Scientist: The target is a DUF222 domain-containing protein from Mycobacteriales, and the binder is a 93-residue minibinder. Every structure and every binding outcome we discuss is a computer prediction, not a laboratory measurement.
Target sequence: MFAEADRLDGEARLLEEFAEDRYASSARLYTGGSSAFIRSLSVADDQLKEARALRTEACEYRRVAAFMAEQEQQASPGPARGDE
Starting binder sequence: SKKAKKMLKKIAAAPPEEAKKIMMDWLEEAAAGGGGPGDTIEQIEEQIAELEEDLELIKEAKGDLSEEIFKELKDGTQAIIRYFKWTVKQKAQ

Folding the sequences together gives this model.
């Protein structure tokens, strides 16, 4: 679960880098407001929305993994723990 | 703002093709209004705050707009806001 969260964050980072590259390119290529500029920003915005969803999912995987690790630690003391 | 409310009324009242033109002109004007190399962080943050108020008015006007126009106006405004936030981060580095 931690490895899956790391993978999702890696995918999100790539999308964020693509969006930042698009922001930088748009700033150089399109001065002032134009329909082409707006469309280019919309592509970057879609990438950032997807990246945020991936990071939210990764956060959920980490929260579950931490809970499971805590439960495993409570269960690990062995058969002498108590009732079965 | 009073300008955003006036623009939304114009868009809501216009035929579909005219509404789309009015919407695009408004988005282009908003994008041209800020985030330039001469703007300070404070100036850009004020521009962001104004756009966020406009976004709330757009959401309130959802029932008065076609689904296509509403989606395009909302998404376009959000995209400009995120771009301006990115320019603030660039200037802060």
């Amino acid at each position: 679960m931690f490895a899956e969260a790391d993978r999702l964050d890696g995918e999100a980072r790539l999308l964020e880098e693509f969006a930042e590259d698009r922001y930088a390119s748009s700033a150089r290529l399109y001065t002032g407001g134009s329909s082409a500029f707006i469309r280019s920003l919309s592509v970057a915005d879609d990438q950032l929305k997807e990246a945020r969803a991936l990071r939210t999912e990764a956060c959920e995987y980490r929260r579950v993994a931490a809970f499971m690790a805590e439960q495993e630690q409570q269960a690990s003391p062995g058969p002498a723990r108590g009732d079965e | 703002s009073k300008k955003a409310k006036k623009m939304l009324k114009k868009i809501a009242a216009a035929p579909p093709e005219e509404a789309k033109k009015i919407m695009m002109d408004w988005l282009e004007e908003a994008a041209a209004g800020g985030g330039g190399p001469g703007d300070t962080i404070e100036q850009i943050e004020e521009q962001i705050a104004e756009l966020e108020e406009d976004l709330e008015l757009i959401k309130e006007a959802k029932g008065d707009l076609s689904e296509e126009i509403f989606k395009e106006l909302k998404d376009g405004t959000q995209a400009i806001i995120r771009y301006f936030k990115w320019t603030v981060k660039q200037k802060a580095q």
The first mutant carries R82T + Y83Q, two neighbors on the binder's helix 4. What happens?

Colleague: It is strongly disfavored by the calculation, so the starting sequence remains the working design. There, binder R82 forms a salt bridge with target D45, and binder Y83 packs on target Y23, F37 and L41. In the mutant, neither new side chain settles into a confident position. Probably the loss of a positive charge and of an aromatic ring both matter, but the pair can't be split here.

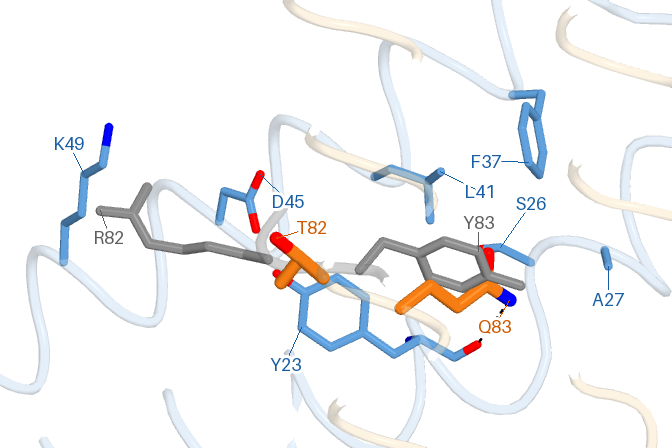
Close-up of R82T + Y83Q, with the old side chains in gray, the new ones in orange and target residues such as Y23, F37, L41 and D45 in blue. Throughout, dashed lines are the polar contacts of just the one model drawn; some don't hold up in repeat predictions, and the text doesn't count them.

Scientist: Further along helix 4, take I80L + Q90K. I80 sits against the target and Q90 has no steady contact.

Colleague: The calculation sees practically no difference, and the working design stays as it was. L80 rests on target I38 just as I80 does, which fits one greasy side chain standing in for another of the same size. K90 only grazes target E20, while the binder's unchanged W86 picks up a contact with E20. None of this shifts the predicted binding.

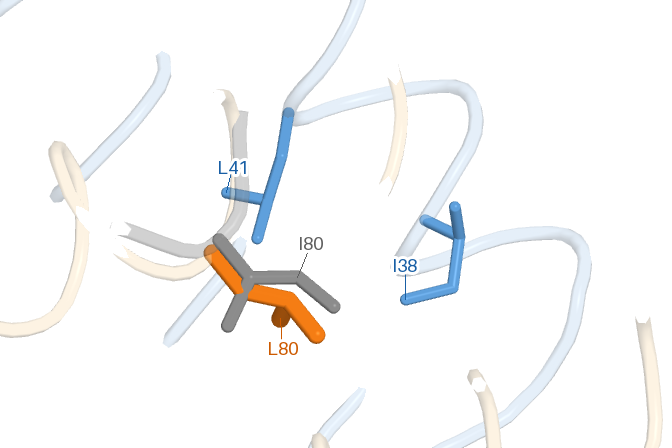
Close-up of I80L, with target residues I38 and L41 drawn.

Scientist: Now helix 2 of the binder. What does M24N do by itself?

Colleague: This mutant is predicted to bind more weakly, so M24 is kept. In the working design M24 makes only a slight contact with target S35, and N24 has no reliably placed contact at all. Swapping a flexible, greasy side chain for a shorter polar one may cost some packing, though so small a contact doesn't fully explain the drop.

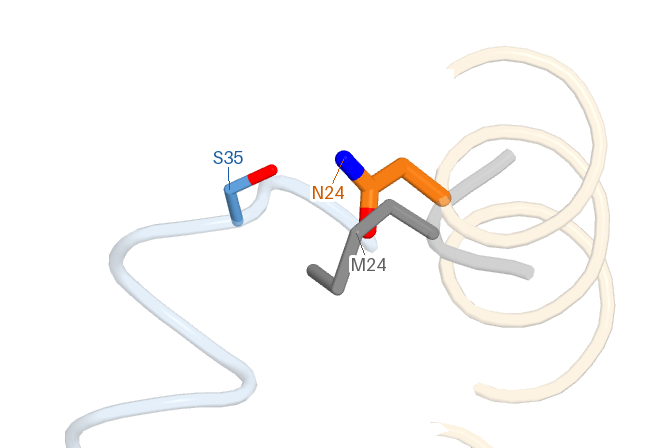
Close-up of M24N, with target residue S35 drawn.

Scientist: The next mutant joins the two helices: E28R + R82F.

Colleague: It is predicted to bind far more weakly, and the working design is unchanged. Binder E28 packs on target G33, S34 and S35 and hydrogen-bonds to the backbone of S35, while R82 holds its salt bridge with D45. The model places neither replacement confidently. F82 can't offer D45 a positive charge, which is a likely part of the loss, but the share due to E28R is unknown.

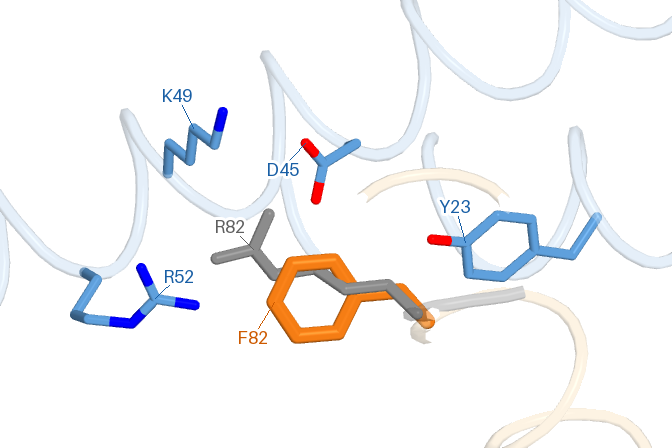
Close-up of R82F, with target residues Y23, D45, K49 and R52 drawn.

Scientist: Q78N is a single change on helix 4, near target K49. How does it fare?

Colleague: The prediction barely moves, so Q78 stays in the working design. Q78 only grazes K49, and the shorter N78 has no steady contact with the target. Presumably little is lost because there was little to lose.

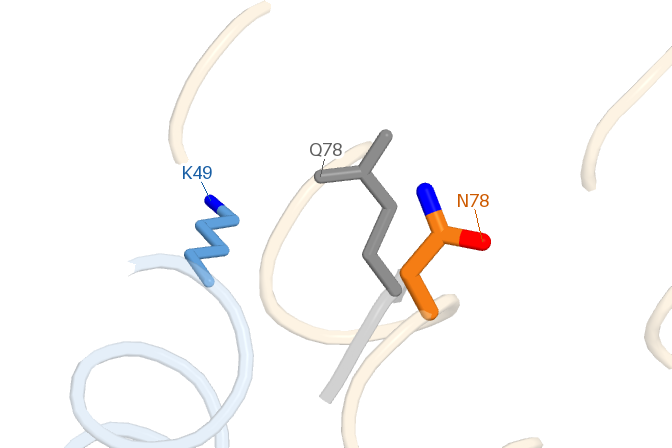
Close-up of Q78N beside target residue K49.

Scientist: E28D + R82M returns to two positions already tested, this time keeping the negative charge at 28.

Colleague: Again the calculation disfavors the mutant by a wide margin, and both original residues remain. D28 keeps the charge of E28 but is shorter, and its contacts with G33, S34 and S35 are no longer confidently modelled. M82 is long but uncharged, so it can't form the salt bridge with D45. That missing charge is a reasonable suspect, though the two changes are not separated.

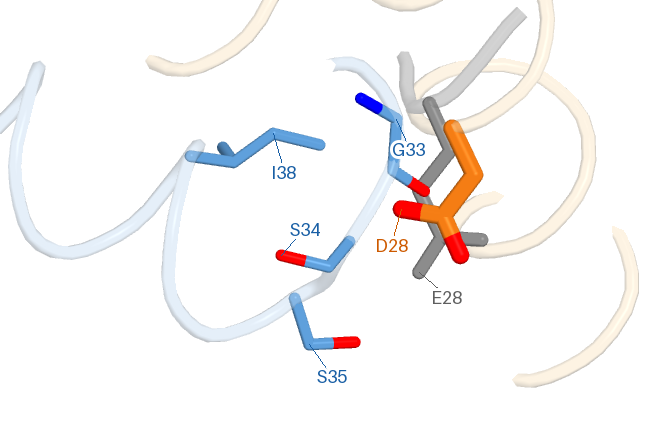
Close-up of E28D, with target residues G33, S34, S35 and I38 drawn.

Scientist: What about L27S + E28N, side by side on helix 2?

Colleague: Weaker binding is predicted, plainly but not drastically, and the working design carries on. L27 has a slight contact with target I38, and E28 has its packing and its hydrogen bond to the backbone of S35. Neither S27 nor N28 is placed with confidence. The mutant gives up a greasy side chain and a negative charge together, and nothing here says which counts more.

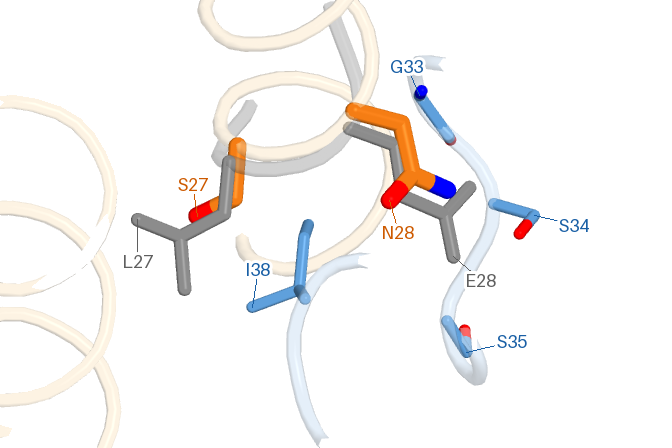
Close-up of L27S + E28N, with target residues G33, S34, S35 and I38 drawn.

Scientist: L27I + R82M keeps position 27 greasy and takes the charge from position 82.

Colleague: That mutant is disfavored by the calculation, so L27 and R82 are retained. I27 is a mild replacement for a residue that only brushes I38, whereas M82 lacks the charge that R82 presents to D45. The lost salt bridge looks the likelier cause, but this is an inference from a paired test, and neither new side chain has a dependable position.

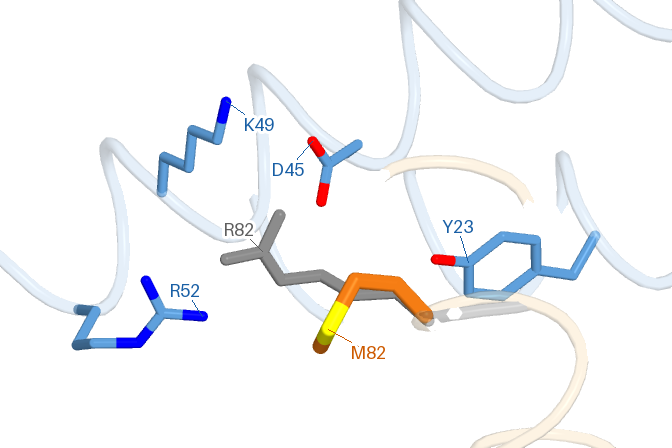
Close-up of R82M, with target residues Y23, D45, K49 and R52 drawn.

Scientist: Then A32K + W86F, with A32 near the target's glycine loop and W86 near the end of helix 4.

Colleague: The mutant is predicted to bind more weakly, and the working design holds. A32 lightly touches target G32 and G33, and W86 packs on Y23 and A24. Both K32 and F86 lack a confident placement. Phenylalanine is aromatic but smaller than tryptophan, so some packing may go, yet K32 could also contribute.

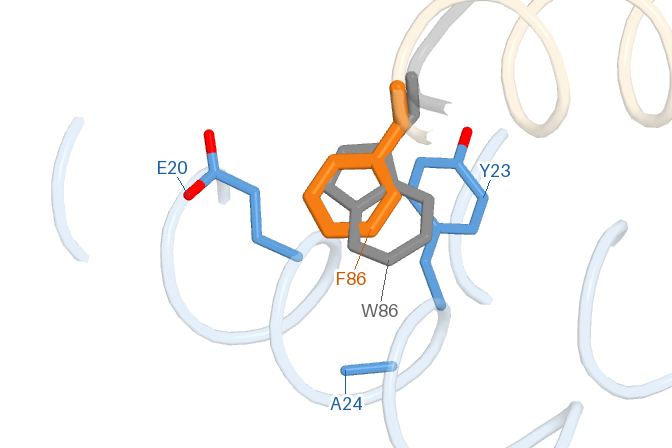
Close-up of W86F, with target residues E20, Y23 and A24 drawn.

Scientist: Y83V tests the tyrosine on its own. Does a greasy residue suffice there?

Colleague: Apparently not: predicted binding falls sharply, and Y83 stays. The tyrosine lies across Y23, F37 and L41 of the target, while V83 has no confident placement. Valine is greasy but small and has no ring, so it probably can't cover the same surface. With only one change made, the loss belongs to this position.

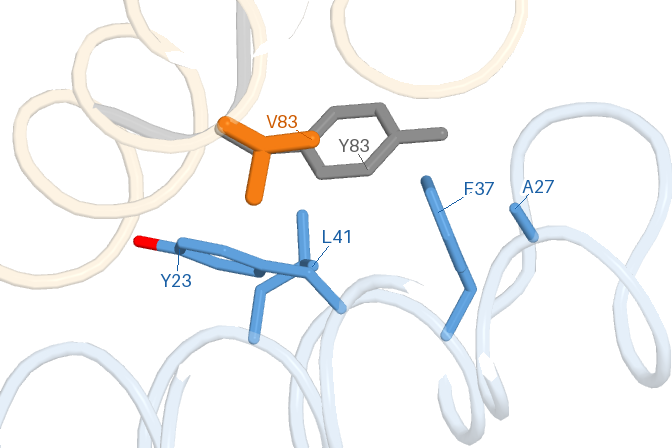
Close-up of Y83V, with the variant laid onto the earlier design's pose and target residues Y23, A27, F37 and L41 drawn.

Scientist: Next is A32D + G76K, one change on each of the two contacting helices.

Colleague: This pair is favored by the calculation, and both changes enter the working design. D32 now packs on target G32, and K76 packs on I38, where G76 had no steady contact. Binder E28 and A31 also gain contact with I38, while I80 loses its own. The long carbon chain of lysine may help cover I38, but the gain belongs to the pair.

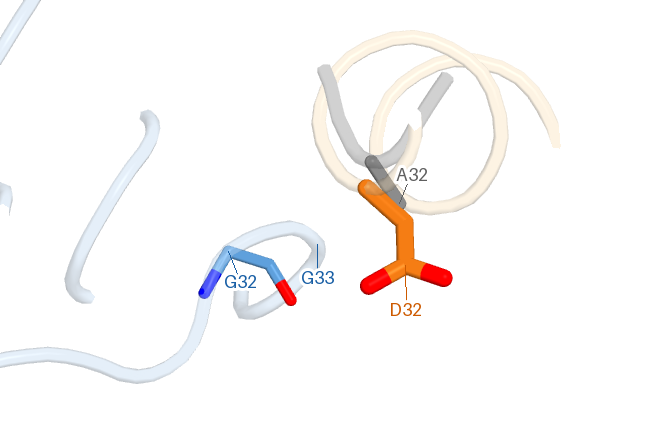
Close-up of A32D, with target residues G32 and G33 drawn.

Scientist: On this updated background, W86F is tried alone.

Colleague: It is predicted to bind more weakly, so W86 remains. F86 still reaches the target, packing on E20 and Y23, but the contact with A24 is gone. Elsewhere, binder M24 loses its packing on S35. The smaller ring probably fills this site less well, and this time no second change clouds the result.

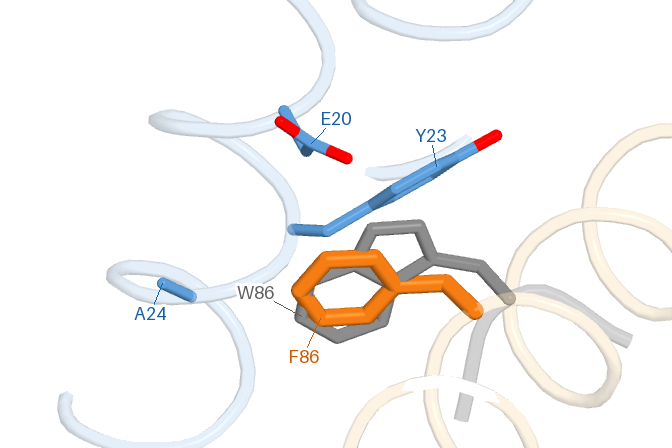
Close-up of W86F in the updated design, with target residues E20, Y23 and A24 drawn.

Scientist: A31L + D75N comes next. A31 faces target F37 and I38, and D75 now only brushes K49.

Colleague: Much tighter binding is predicted, and the working design takes on both changes. L31 keeps F37 and I38 and adds G33 and L41, as expected when a larger greasy side chain meets a largely greasy patch. N75 gives up its negative charge but gains a hydrogen bond to K49. The leucine makes the broader new contact, yet the two contributions are not isolated.

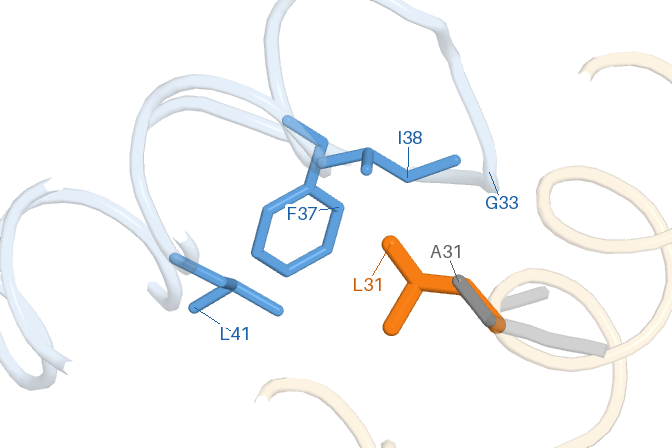
Close-up of A31L, with target residues G33, F37, I38 and L41 drawn.

Scientist: Position 78 returns with Q78H as the only change.

Colleague: The calculation favors it, so H78 joins the working design. Q78 only grazed K49, whereas H78 packs on K49 and hydrogen-bonds to D45. W86 also gains packing on E20, and R82 no longer sits close to the like-charged R52 of the target. A plausible reason is that histidine offers both a ring for packing and a polar group for D45.

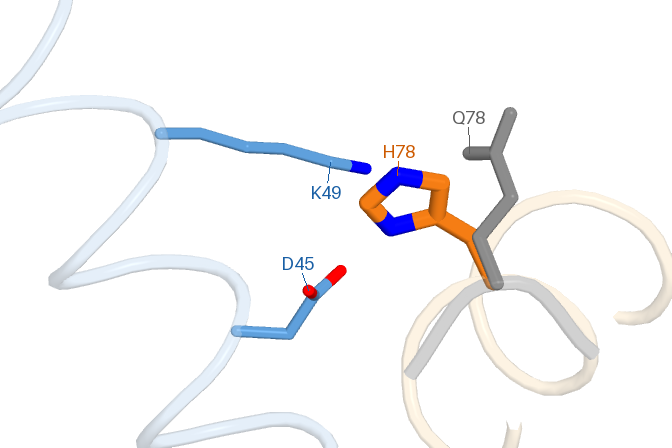
Close-up of Q78H, with target residues D45 and K49 drawn.

Scientist: What does E28K + D32A do at the glycine loop?

Colleague: Predicted binding stays about level, and the working design keeps E28 and D32. K28 still packs on G33, S34 and S35 but loses the hydrogen bond to the S35 backbone and the contact with I38. A32 packs on G32 without D32's hydrogen bond to the G33 backbone. The contacts alone would suggest a loss, so they don't explain this result.

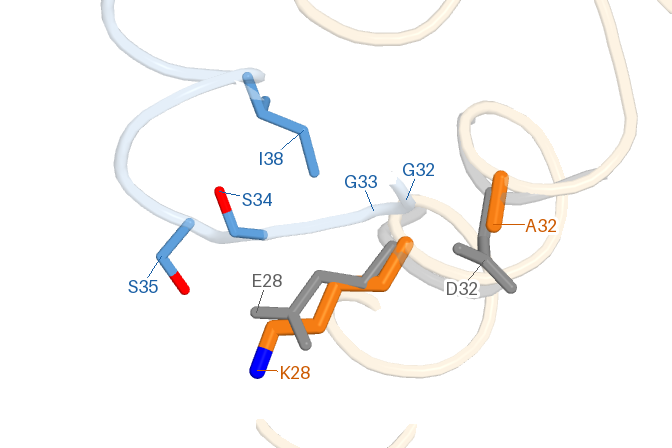
Close-up of E28K + D32A, with target residues G32, G33, S34, S35 and I38 drawn.

Scientist: W26F + H78Q changes a helix 2 residue with no steady target contact and puts glutamine back at 78.

Colleague: The result is weaker predicted binding, and W26 and H78 are kept. F26 makes no steady contact either. Q78 returns to grazing K49, the hydrogen bond to D45 disappears, and R82 is again near R52. Losing the histidine's contacts is the likelier reason, in line with the single change at 78, though W26F can't be cleared.

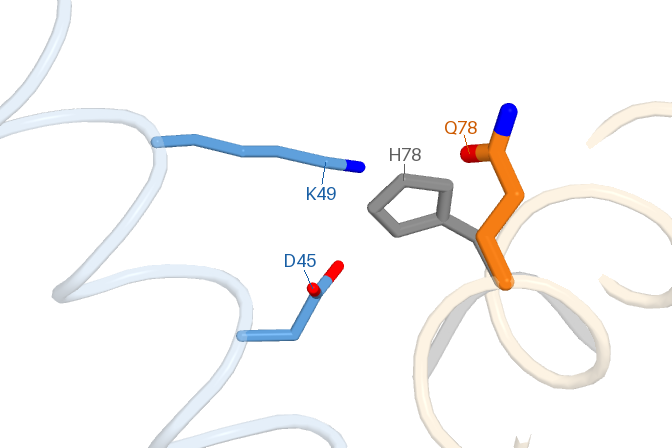
Close-up of H78Q, with target residues D45 and K49 drawn.

Scientist: E28N + L31F swaps a charged residue for a neutral one and a leucine for an aromatic ring.

Colleague: It is disfavored by a large margin, so the working design is untouched. N28 keeps only G33, losing S34, I38 and the hydrogen bond to the S35 backbone. F31 still packs on G33, F37 and L41 and adds G32, but drops I38. Phenylalanine's different shape may suit this patch less well than leucine's, but the changes came together.

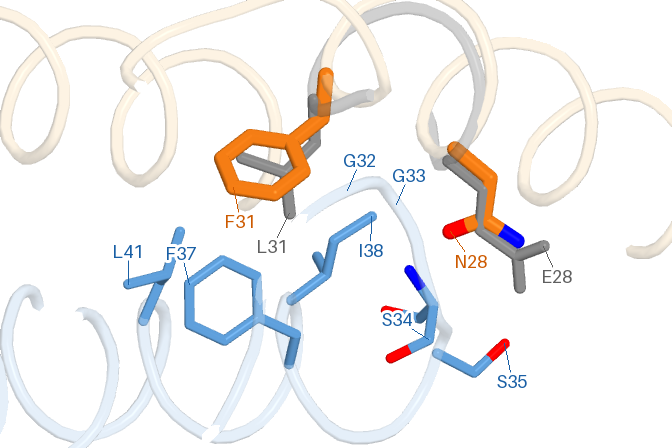
Close-up of E28N + L31F, with target residues G32, G33, S34, S35, F37, I38 and L41 drawn.

Scientist: Last, W86M + Q90K near the end of helix 4.

Colleague: Far weaker binding is predicted, and the working design stands. W86 packs on E20, Y23, A24 and A27 and hydrogen-bonds to E20; M86 keeps only Y23. K90 has no steady contact, although R82 gains packing on Y23. Methionine is greasy but has no ring, so the loss of tryptophan's broad surface is the probable main cause, with Q90K a lesser suspect.

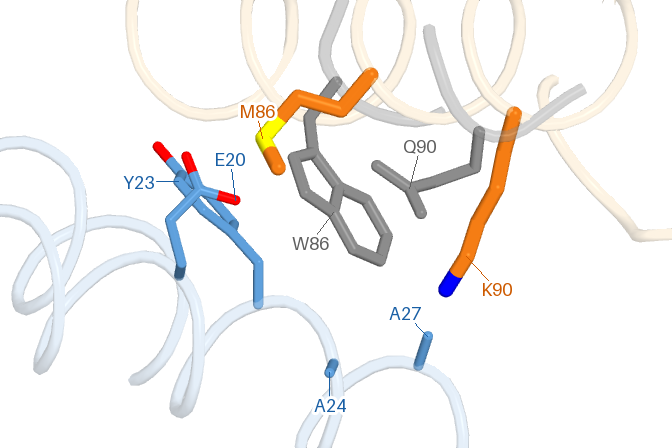
Close-up of W86M + Q90K, with target residues E20, Y23, A24 and A27 drawn.

Scientist: So which design finishes ahead, and what is its sequence?

Colleague: The best is the starting design plus A31L, A32D, D75N, G76K and Q78H, and it is predicted to bind far more tightly than the start.
Final binder sequence: SKKAKKMLKKIAAAPPEEAKKIMMDWLEEALDGGGGPGDTIEQIEEQIAELEEDLELIKEAKGDLSEEIFKELKNKTHAIIRYFKWTVKQKAQ

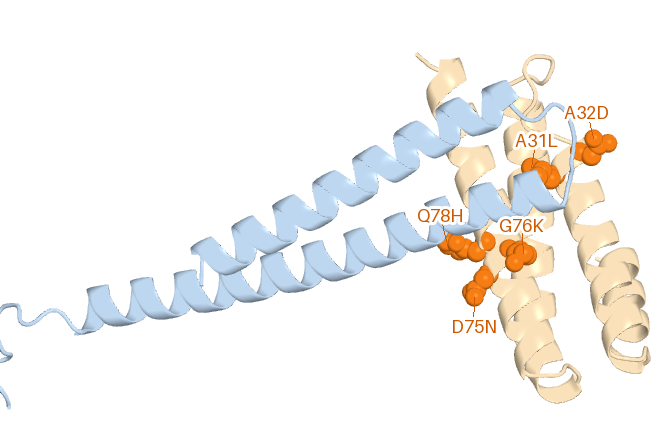
The whole final complex, with the target in pale blue, the binder in pale orange and the side chains that differ from the start as orange spheres.

Scientist: What does this target want from a binder?

Colleague: The predictions favor two binder helices that cover a greasy strip and meet the charges beside it. On helix 4, Y83 and W86 need to stay large and aromatic: Y83 lies over Y23, A27, F37 and L41, and W86 over E20, Y23, A24 and A27. Single changes at both support this, so avoid small or ringless residues at 83 and even phenylalanine at 86.

Position 82 seems to want a positive charge for D45. Threonine, phenylalanine and methionine all accompany losses there, though always with a second change. At 78, histidine is the best residue tried, reaching D45 and K49; glutamine and asparagine do less.

On helix 2, a leucine at 31 suits F37, I38 and L41, but its gain came with D75N. M24 is worth keeping over asparagine. Near the glycine loop the advice is softer: E28 makes good modelled contacts, and most mutants that change it do worse, yet E28K + D32A comes out level. D32 and K76 arrived together in a favored pair, so keep both without ranking them.